# Side-chain swaps in a minibinder against ejaculatory bulb-specific protein 3

The target is ejaculatory bulb-specific protein 3 from Anabrus simplex: MSRTAVLCVVLAVLGLTSAEDKYTDKYDSIDLKGVLTNDRLRNLYVNCLLGTVTKCPEDVKALKSILPEALETNCAKCSEKQKQTMREIAVYLKKNHPADFEKLAEKYDPDGIYRARHPEI

Starting binder: MTAAEKFADFLLELIEEGKNADENSPLFSFYKDVKLFLQIFGGLDIDTVTREELLALAEEYGPESFAQVIDTEERLAIYYRLYEEFLAQ

This is the structural model for those sequences.
Amino acid sequence: MSRTAVLCVVLAVLGLTSAEDKYTDKYDSIDLKGVLTNDRLRNLYVNCLLGTVTKCPEDVKALKSILPEALETNCAKCSEKQKQTMREIAVYLKKNHPADFEKLAEKYDPDGIYRARHPEI
Amino acid sequence: MTAAEKFADFLLELIEEGKNADENSPLFSFYKDVKLFLQIFGGLDIDTVTREELLALAEEYGPESFAQVIDTEERLAIYYRLYEEFLAQ
């Protein structure tokens, strides 16, 4: 094996191809802030995240599955776009729908650590 | 036809009627609603979606799920009228 081929194998073994440790980008094209300006969709998304309804859109099911880890780790597995989206959604909800924001924050950021790290929220 | 097949065919008709409609047309507005419905409920791209994929989505999410995408009560009433007319054919 050439030294170049050995290096590629070593890098793969050392996890330099561990992009699988990132969250999916399948839903990144959705303007989630725009979606949340629709009262019916916002209520569905919030109720899905709170667990008060069981039949949920695929993008919010994906969000629900990763949200506890994302908030706990300060979005370590997020892309830069996903990090920005999470901050923008939090700011939007706190400003425009504070009751919904408080319920979600109580469930997903109960110790306030994510909010402390992001004072613009 | 099953209820899911009827709804899937209705979505196909909205896609076909709306994709070339004037941007101020209600048909184009419903085309955009279908685009969003496909994205958020199914993870599907309106430009490549097949009837088989629409049917699979319609088995899980029926007309009431699509209704949640529609942003005003006025447009919601028009949607239900269009669907009733489609079913009557």
């Amino acid at each position: 094996m050439s030294r170049t081929a050995v290096l590629c194998v070593v890098l793969a073994v050392l996890g330099l191809t561990s992009a699988e440790d990132k969250y999916t980008d399948k839903y990144d094209s959705i303007d989630l802030k725009g979606v949340l300006t629709n009262d019916r969709l916002r209520n569905l998304y919030v109720n899905c995240l709170l667990g008060t309804v069981t039949k949920c859109p695929e993008d919010v099911k994906a969000l629900k599955s990763i949200l506890p880890e994302a908030l706990e780790t300060n979005c370590a597995k997020c892309s830069e776009k996903q990090k920005q989206t999470m901050r923008e959604i939090a700011v939007y909800l706190k400003k425009n729908h504070p009751a919904d924001f408080e319920k979600l924050a109580e469930k997903y950021d109960p110790d306030g650590i994510y909010r402390a790290r992001h004072p613009e929220i | 036809m099953t209820a899911a097949e009827k709804f899937a065919d209705f979505l196909l008709e909205l896609i076909e009627e709306g994709k070339n409609a004037d941007e101020n047309s209600p048909l184009f507005s419903f085309y955009k609603d279908v685009k969003l419905f496909l994205q958020i409920f199914g993870g599907l791209d309106i430009d490549t979606v097949t009837r088989e994929e629409l049917l699979a989505l319609a088995e899980e999410y029926g007309p009431e799920s699509f209704a949640q995408v529609i942003d005003t009560e006025e447009r919601l009433a028009i949607y239900y009228r269009l669907y009733e007319e489609f079913l009557a054919q």

All structures and binding effects here come from computation, with nothing measured at the bench.

## S65D

S65D, in binder helix 4, ranks about level with the starting design, which remains the template. S65 has no lasting contact with the target, while D65 forms a salt bridge with target K55. The attraction may only just repay the cost of pulling both charges away from water.

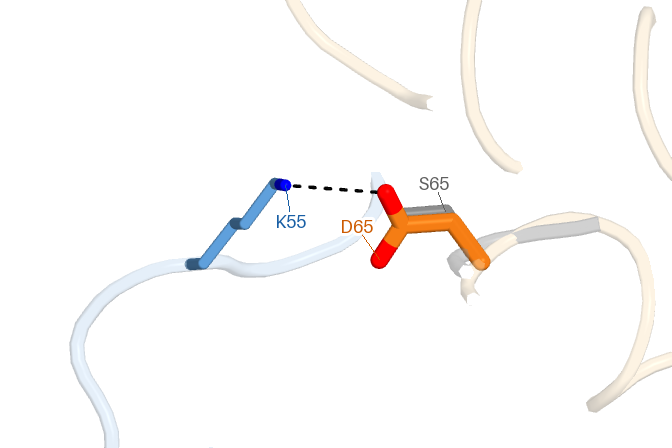
S65D beside target K55, with the old side chain in gray, the new one in orange and the target in blue. Here and below, any dashes link polar atoms that lie close in one sampled model; a bond that most other predictions lack is treated as absent in the text.

## L54A

L54A, in binder helix 3, leaves predicted binding essentially unchanged and is not kept. Neither leucine nor alanine engages the target, so shortening this side chain removes nothing from the interface.

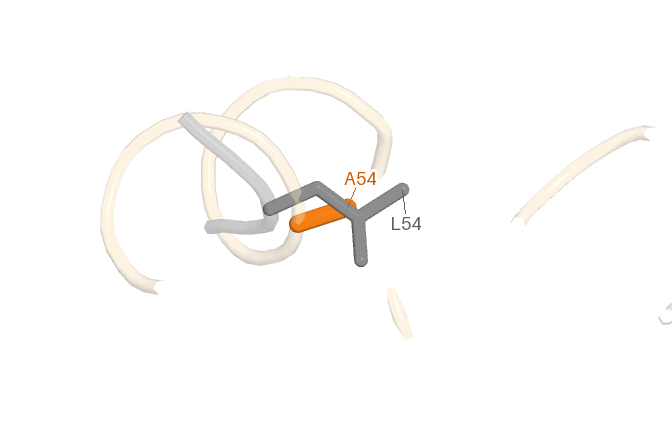
L54A, with no target residue near enough to draw.

## E13M and I40S

Together, E13M and I40S are predicted to boost binding, and this variant becomes the template. Binder position 13, in helix 1, makes no regular target contact before or after.

In helix 2, I40 rests against target I30, L41 and D59, and its backbone hydrogen-bonds to the backbone of target E58 and D59. S40 keeps those backbone bonds and trades the packing for hydrogen bonds to target Y45 and D59. Binder Q68 also settles against target L44, and binder D71 against target N38. The contacts suggest I40S matters more, but neither swap is tested alone.

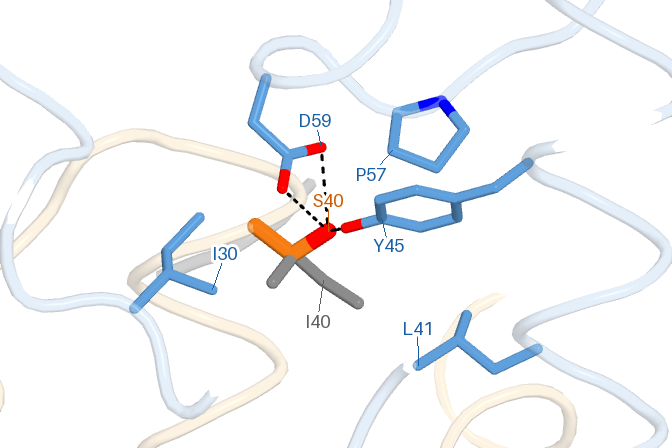
I40S among target I30, L41, Y45, P57 and D59.

## F41N

F41N, in binder helix 2, ranks far lower and is dropped. The template's F41 lies against target P57, whereas the asparagine variant cannot be placed reliably on the target. Aromatic rings pair well with proline, and a small polar amide probably cannot replace that nonpolar surface.

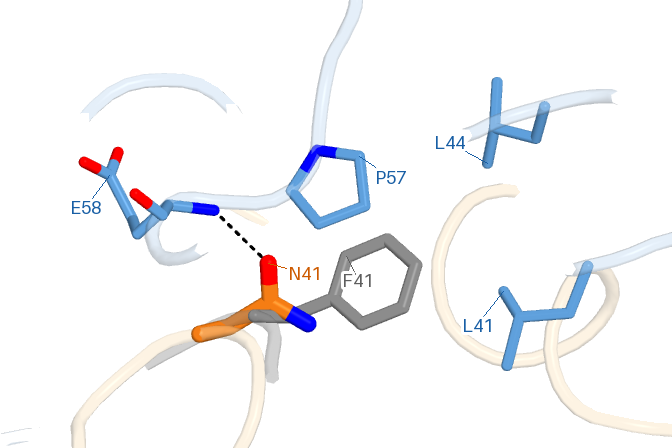
F41N near target L41, L44, P57 and E58.

## L36N

With L36N, also in helix 2, the design is much less likely to bind, by the model, so the template keeps leucine. L36 nestles against target V35 and L41, while N36 finds no stable partner. Binder Q68 also loses target L44, and binder V69 and D71 lose target N38. An amide seems poorly suited to this greasy patch, and the disturbance reaches well beyond it.

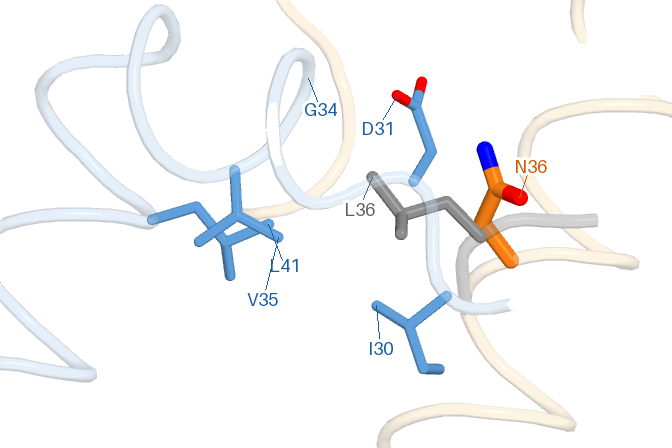
L36N with target I30, D31, G34, V35 and L41.

## L36M and S40I

Combining L36M with S40I is predicted to diminish binding, and neither is kept. M36 only grazes target D31 and L41, where leucine sits against V35 and L41. The restored isoleucine meets target I30, Y45 and P57 but gives up serine's hydrogen bonds to Y45 and D59. Its backbone still pairs with target E58, though no longer with D59. Looser packing at 36, crowding at 40 or both could be responsible.

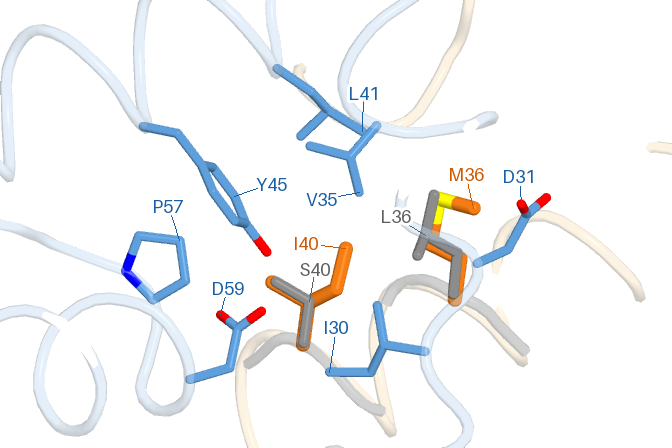
S40I and L36M amid target I30, D31, V35, L41, Y45, P57 and D59.

## S40G

S40G ranks higher and joins the template. Glycine sheds serine's hydrogen bonds to target Y45 and D59 while preserving the backbone pairing with target E58 and D59. Binder L36 also gains contact with target I30.

The hydroxyl is therefore dispensable in the model. A reading that fits isoleucine, serine and glycine is that this position works through its backbone, and less bulk lets helix 2 seat more comfortably.

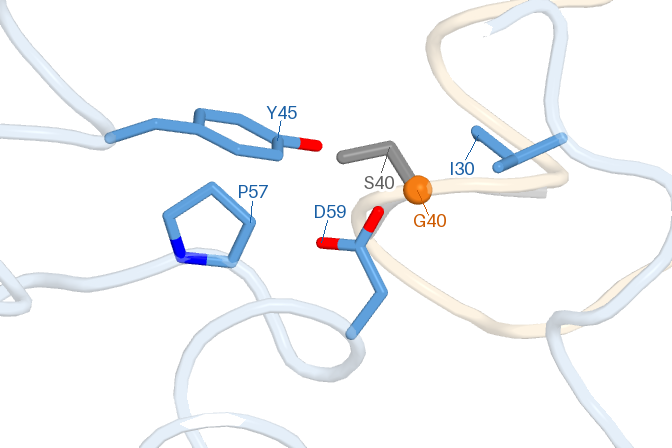
S40G next to target I30, Y45, P57 and D59.

## I70A

I70A, in the binder loop after helix 4, is predicted to diminish binding sharply and is discarded. I70 only brushes target N38 and R40, while A70 makes backbone hydrogen bonds to both. Binder F41 gains contacts with target L44 and E58, and binder Q68 with target N38. However, Q68 loses its packing against target R40 and L44, and binder Y61 loses a hydrogen bond to target E58. These mixed changes do not explain so large a drop.

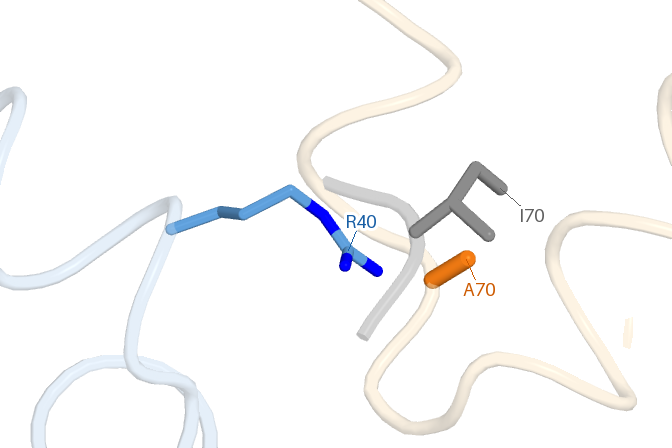
I70A beside target R40.

## G43D

G43D, in the loop after binder helix 2, ranks far below the template, so glycine stays. G43 lightly touches target K26 and Y27, but with aspartate no dependable bound arrangement emerges. The loop may need glycine's small size or backbone freedom, or the new charge may be repelled by nearby target E58.

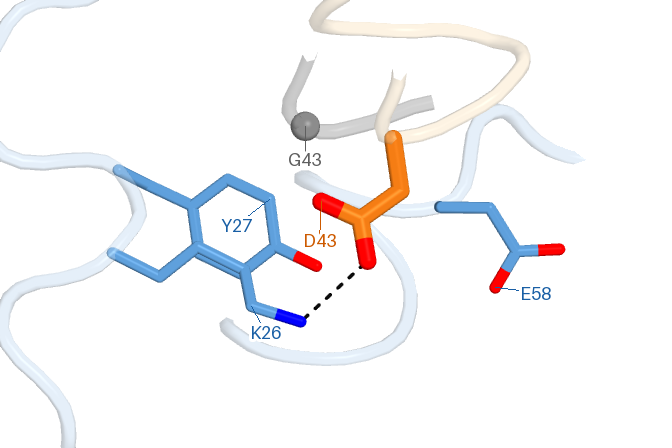
G43D near target K26, Y27 and E58.

## Q39L

By the model, Q39L in helix 2 makes the design more likely to bind, and it is carried forward. Q39 hydrogen-bonds to the backbone of target S29 and leans on target I30. Leucine gives up that bond and lies against both Y27 and I30 of the target, whose aromatic and aliphatic surfaces plausibly prefer a nonpolar partner.

The surroundings adjust too. Binder L36 exchanges target L41 for V35, and binder F41 picks up target L44 and a backbone bond with target E58. Binder Y61 and Q68 let go of target E58 and L44, respectively.

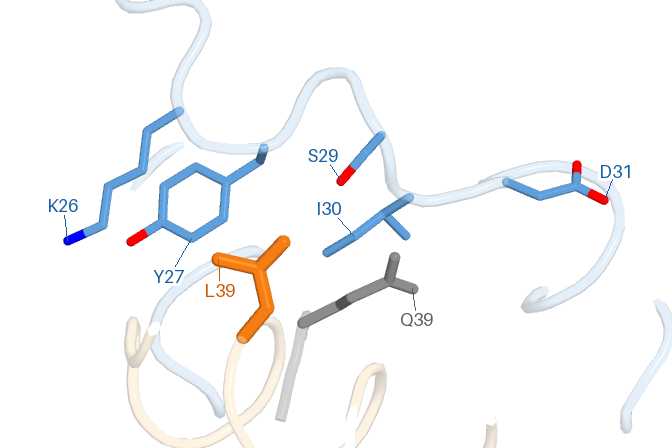
Q39L alongside target K26, Y27, S29, I30 and D31.

## L36I and G43S

The variant carrying L36I and G43S ranks much lower, leaving the template as it is. L36 fits against target I30 and V35, whereas I36 merely skims target L41. S43 hydrogen-bonds to target Y27 in place of glycine's backbone bond to target K26. Binder F41 loses its backbone pairing with target E58, and binder E60 ends up near that same acidic residue.

Isoleucine's branching close to the backbone may spoil the fit, or serine may strain the loop. This variant cannot separate the two.

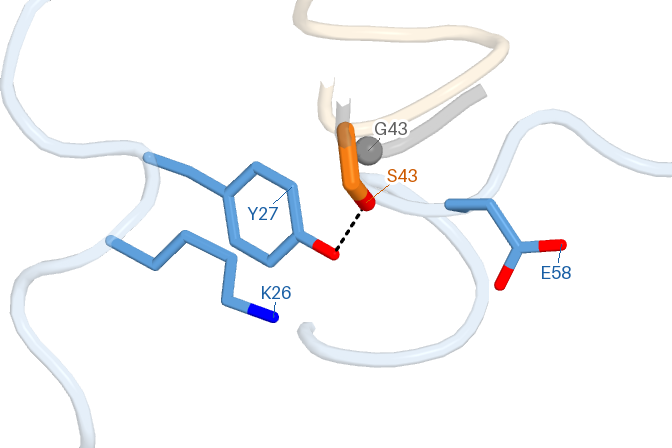
G43S with target K26, Y27 and E58.

## G42H

G42H, at the end of binder helix 2, is predicted to diminish binding and is left out. Both residues make only glancing contact with target E58. With histidine, binder L36 loses target I30, and binder E60 and Y61 lose their hydrogen bonds to target K55 and C56. The ring appears to shift the binder without earning a useful contact of its own.

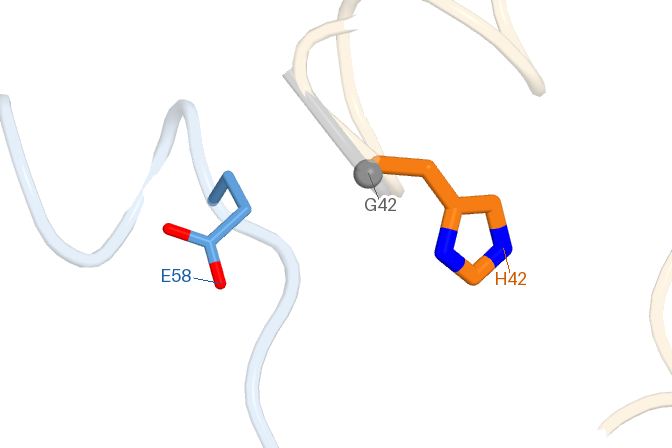
G42H beside target E58.

## Y61E and I70E

Making the loop swaps Y61E and I70E together leaves the design far less likely to bind, by the model, and both are dropped. In the template, Y61 lies along target K55 and hydrogen-bonds to the backbone of target C56, while the I70 backbone bonds to target R40.

The variant has no trustworthy modelled placement, and neither swap can be singled out. Glutamates might look like natural partners for lysine and arginine, but here they may sacrifice needed nonpolar bulk.

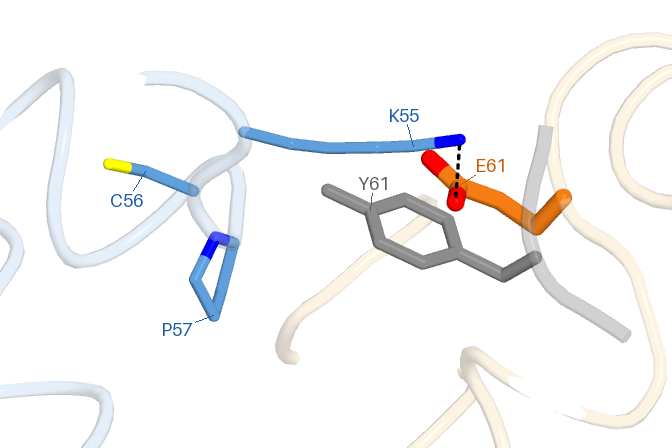
Y61E near target K55, C56 and P57.

## E60L

E60L, in binder helix 3, makes no appreciable difference to predicted binding, and the template retains E60. Both residues hydrogen-bond to target K55 through their backbone, which probably explains why such different side chains serve equally well.

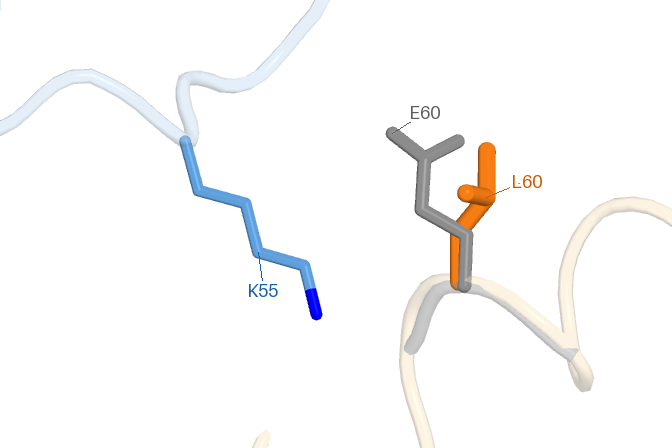
E60L next to target K55.

## A67K and I70Y

A67K with I70Y ranks far lower and is set aside. Binder position 67, in helix 4, hardly reaches target R40 as either residue. Y70 loses isoleucine's backbone bond to target R40 and only skirts N38 and R40, while binder L36 loses target V35.

Lysine near arginine could be unfavorable, as could a bulky ring in the loop. Every variant replacing I70 has fallen steeply, although only I70A isolates that position.

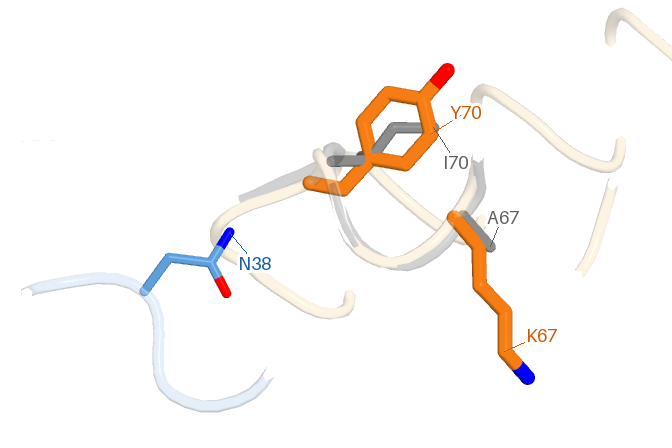
I70Y and A67K with target N38.

## Q68N

Q68N, in binder helix 4, ranks about the same as the template and is not adopted. Either amide rests against target R40 and keeps a backbone hydrogen bond to target N38, so glutamine's extra methylene seems unnecessary.

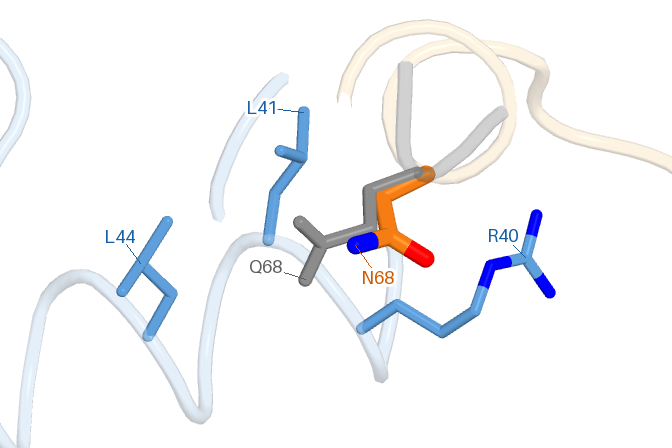
Q68N near target R40, L41 and L44.

## Y61W, S65D, R75K and L82K

As a group, Y61W, S65D, R75K and L82K are predicted to boost binding, and all enter the template. W61 gives up tyrosine's hydrogen bond to the target C56 backbone but extends its packing from target K55 across C56 and P57. D65 just reaches target K55, where S65 has no lasting contact. Binder positions 75 and 82, in helix 5, stay out of the interface.

The broader tryptophan ring is a plausible cause, especially as S65D alone is neutral in the starting design, but no variant isolates it.

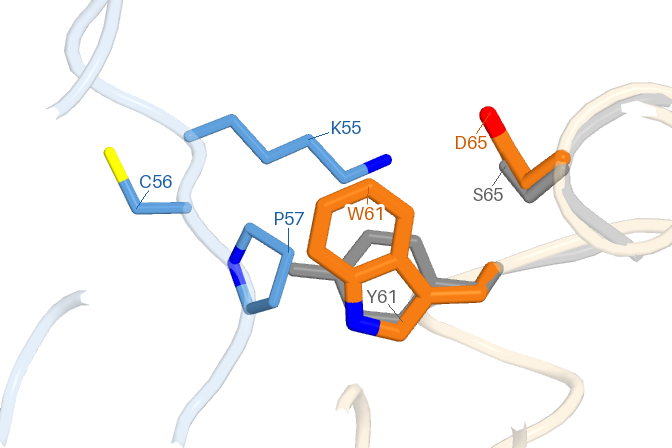
Y61W and S65D beside target K55, C56 and P57.

## The final design

The best design overall carries E13M, Q39L, I40G, Y61W, S65D, R75K and L82K. It ranks far higher than the start, and its interface is predicted with confidence.

Final sequence: MTAAEKFADFLLMLIEEGKNADENSPLFSFYKDVKLFLLGFGGLDIDTVTREELLALAEEWGPEDFAQVIDTEEKLAIYYRKYEEFLAQ

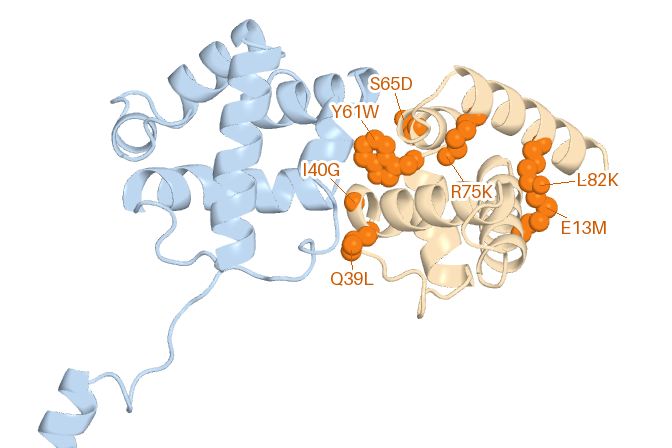
The whole final complex, with the target in pale blue, the binder in pale orange and side chains that differ from the start as orange spheres.

## What this target wants from a binder

The predictions favor a nonpolar face on binder helix 2: L36 against target I30 and V35, L39 against target Y27 and I30, and F41 against target L41, L44 and P57. Within that face they prefer glycine at 40, whose backbone pairs with target E58 and D59. Glycine is also the best residue tried at binder positions 42 and 43.

Beyond that helix, the favored designs keep a large aromatic at 61, with tryptophan covering target K55 through P57. Binder residues 68 to 70 offer backbone hydrogen bonds to target N38 and R40, and isoleucine is preferred at 70 for reasons the contacts leave unclear.

The predictions argue against asparagine at binder 36 or 41, bulk or charge at the glycines, and replacing I70. Even methionine and isoleucine at 36 appear only in lower-ranked variants, though always alongside another swap. Binder positions 54, 60, 65 and 68 tolerate the swaps tried, and an added salt bridge or hydrogen bond does not by itself ensure better predicted binding.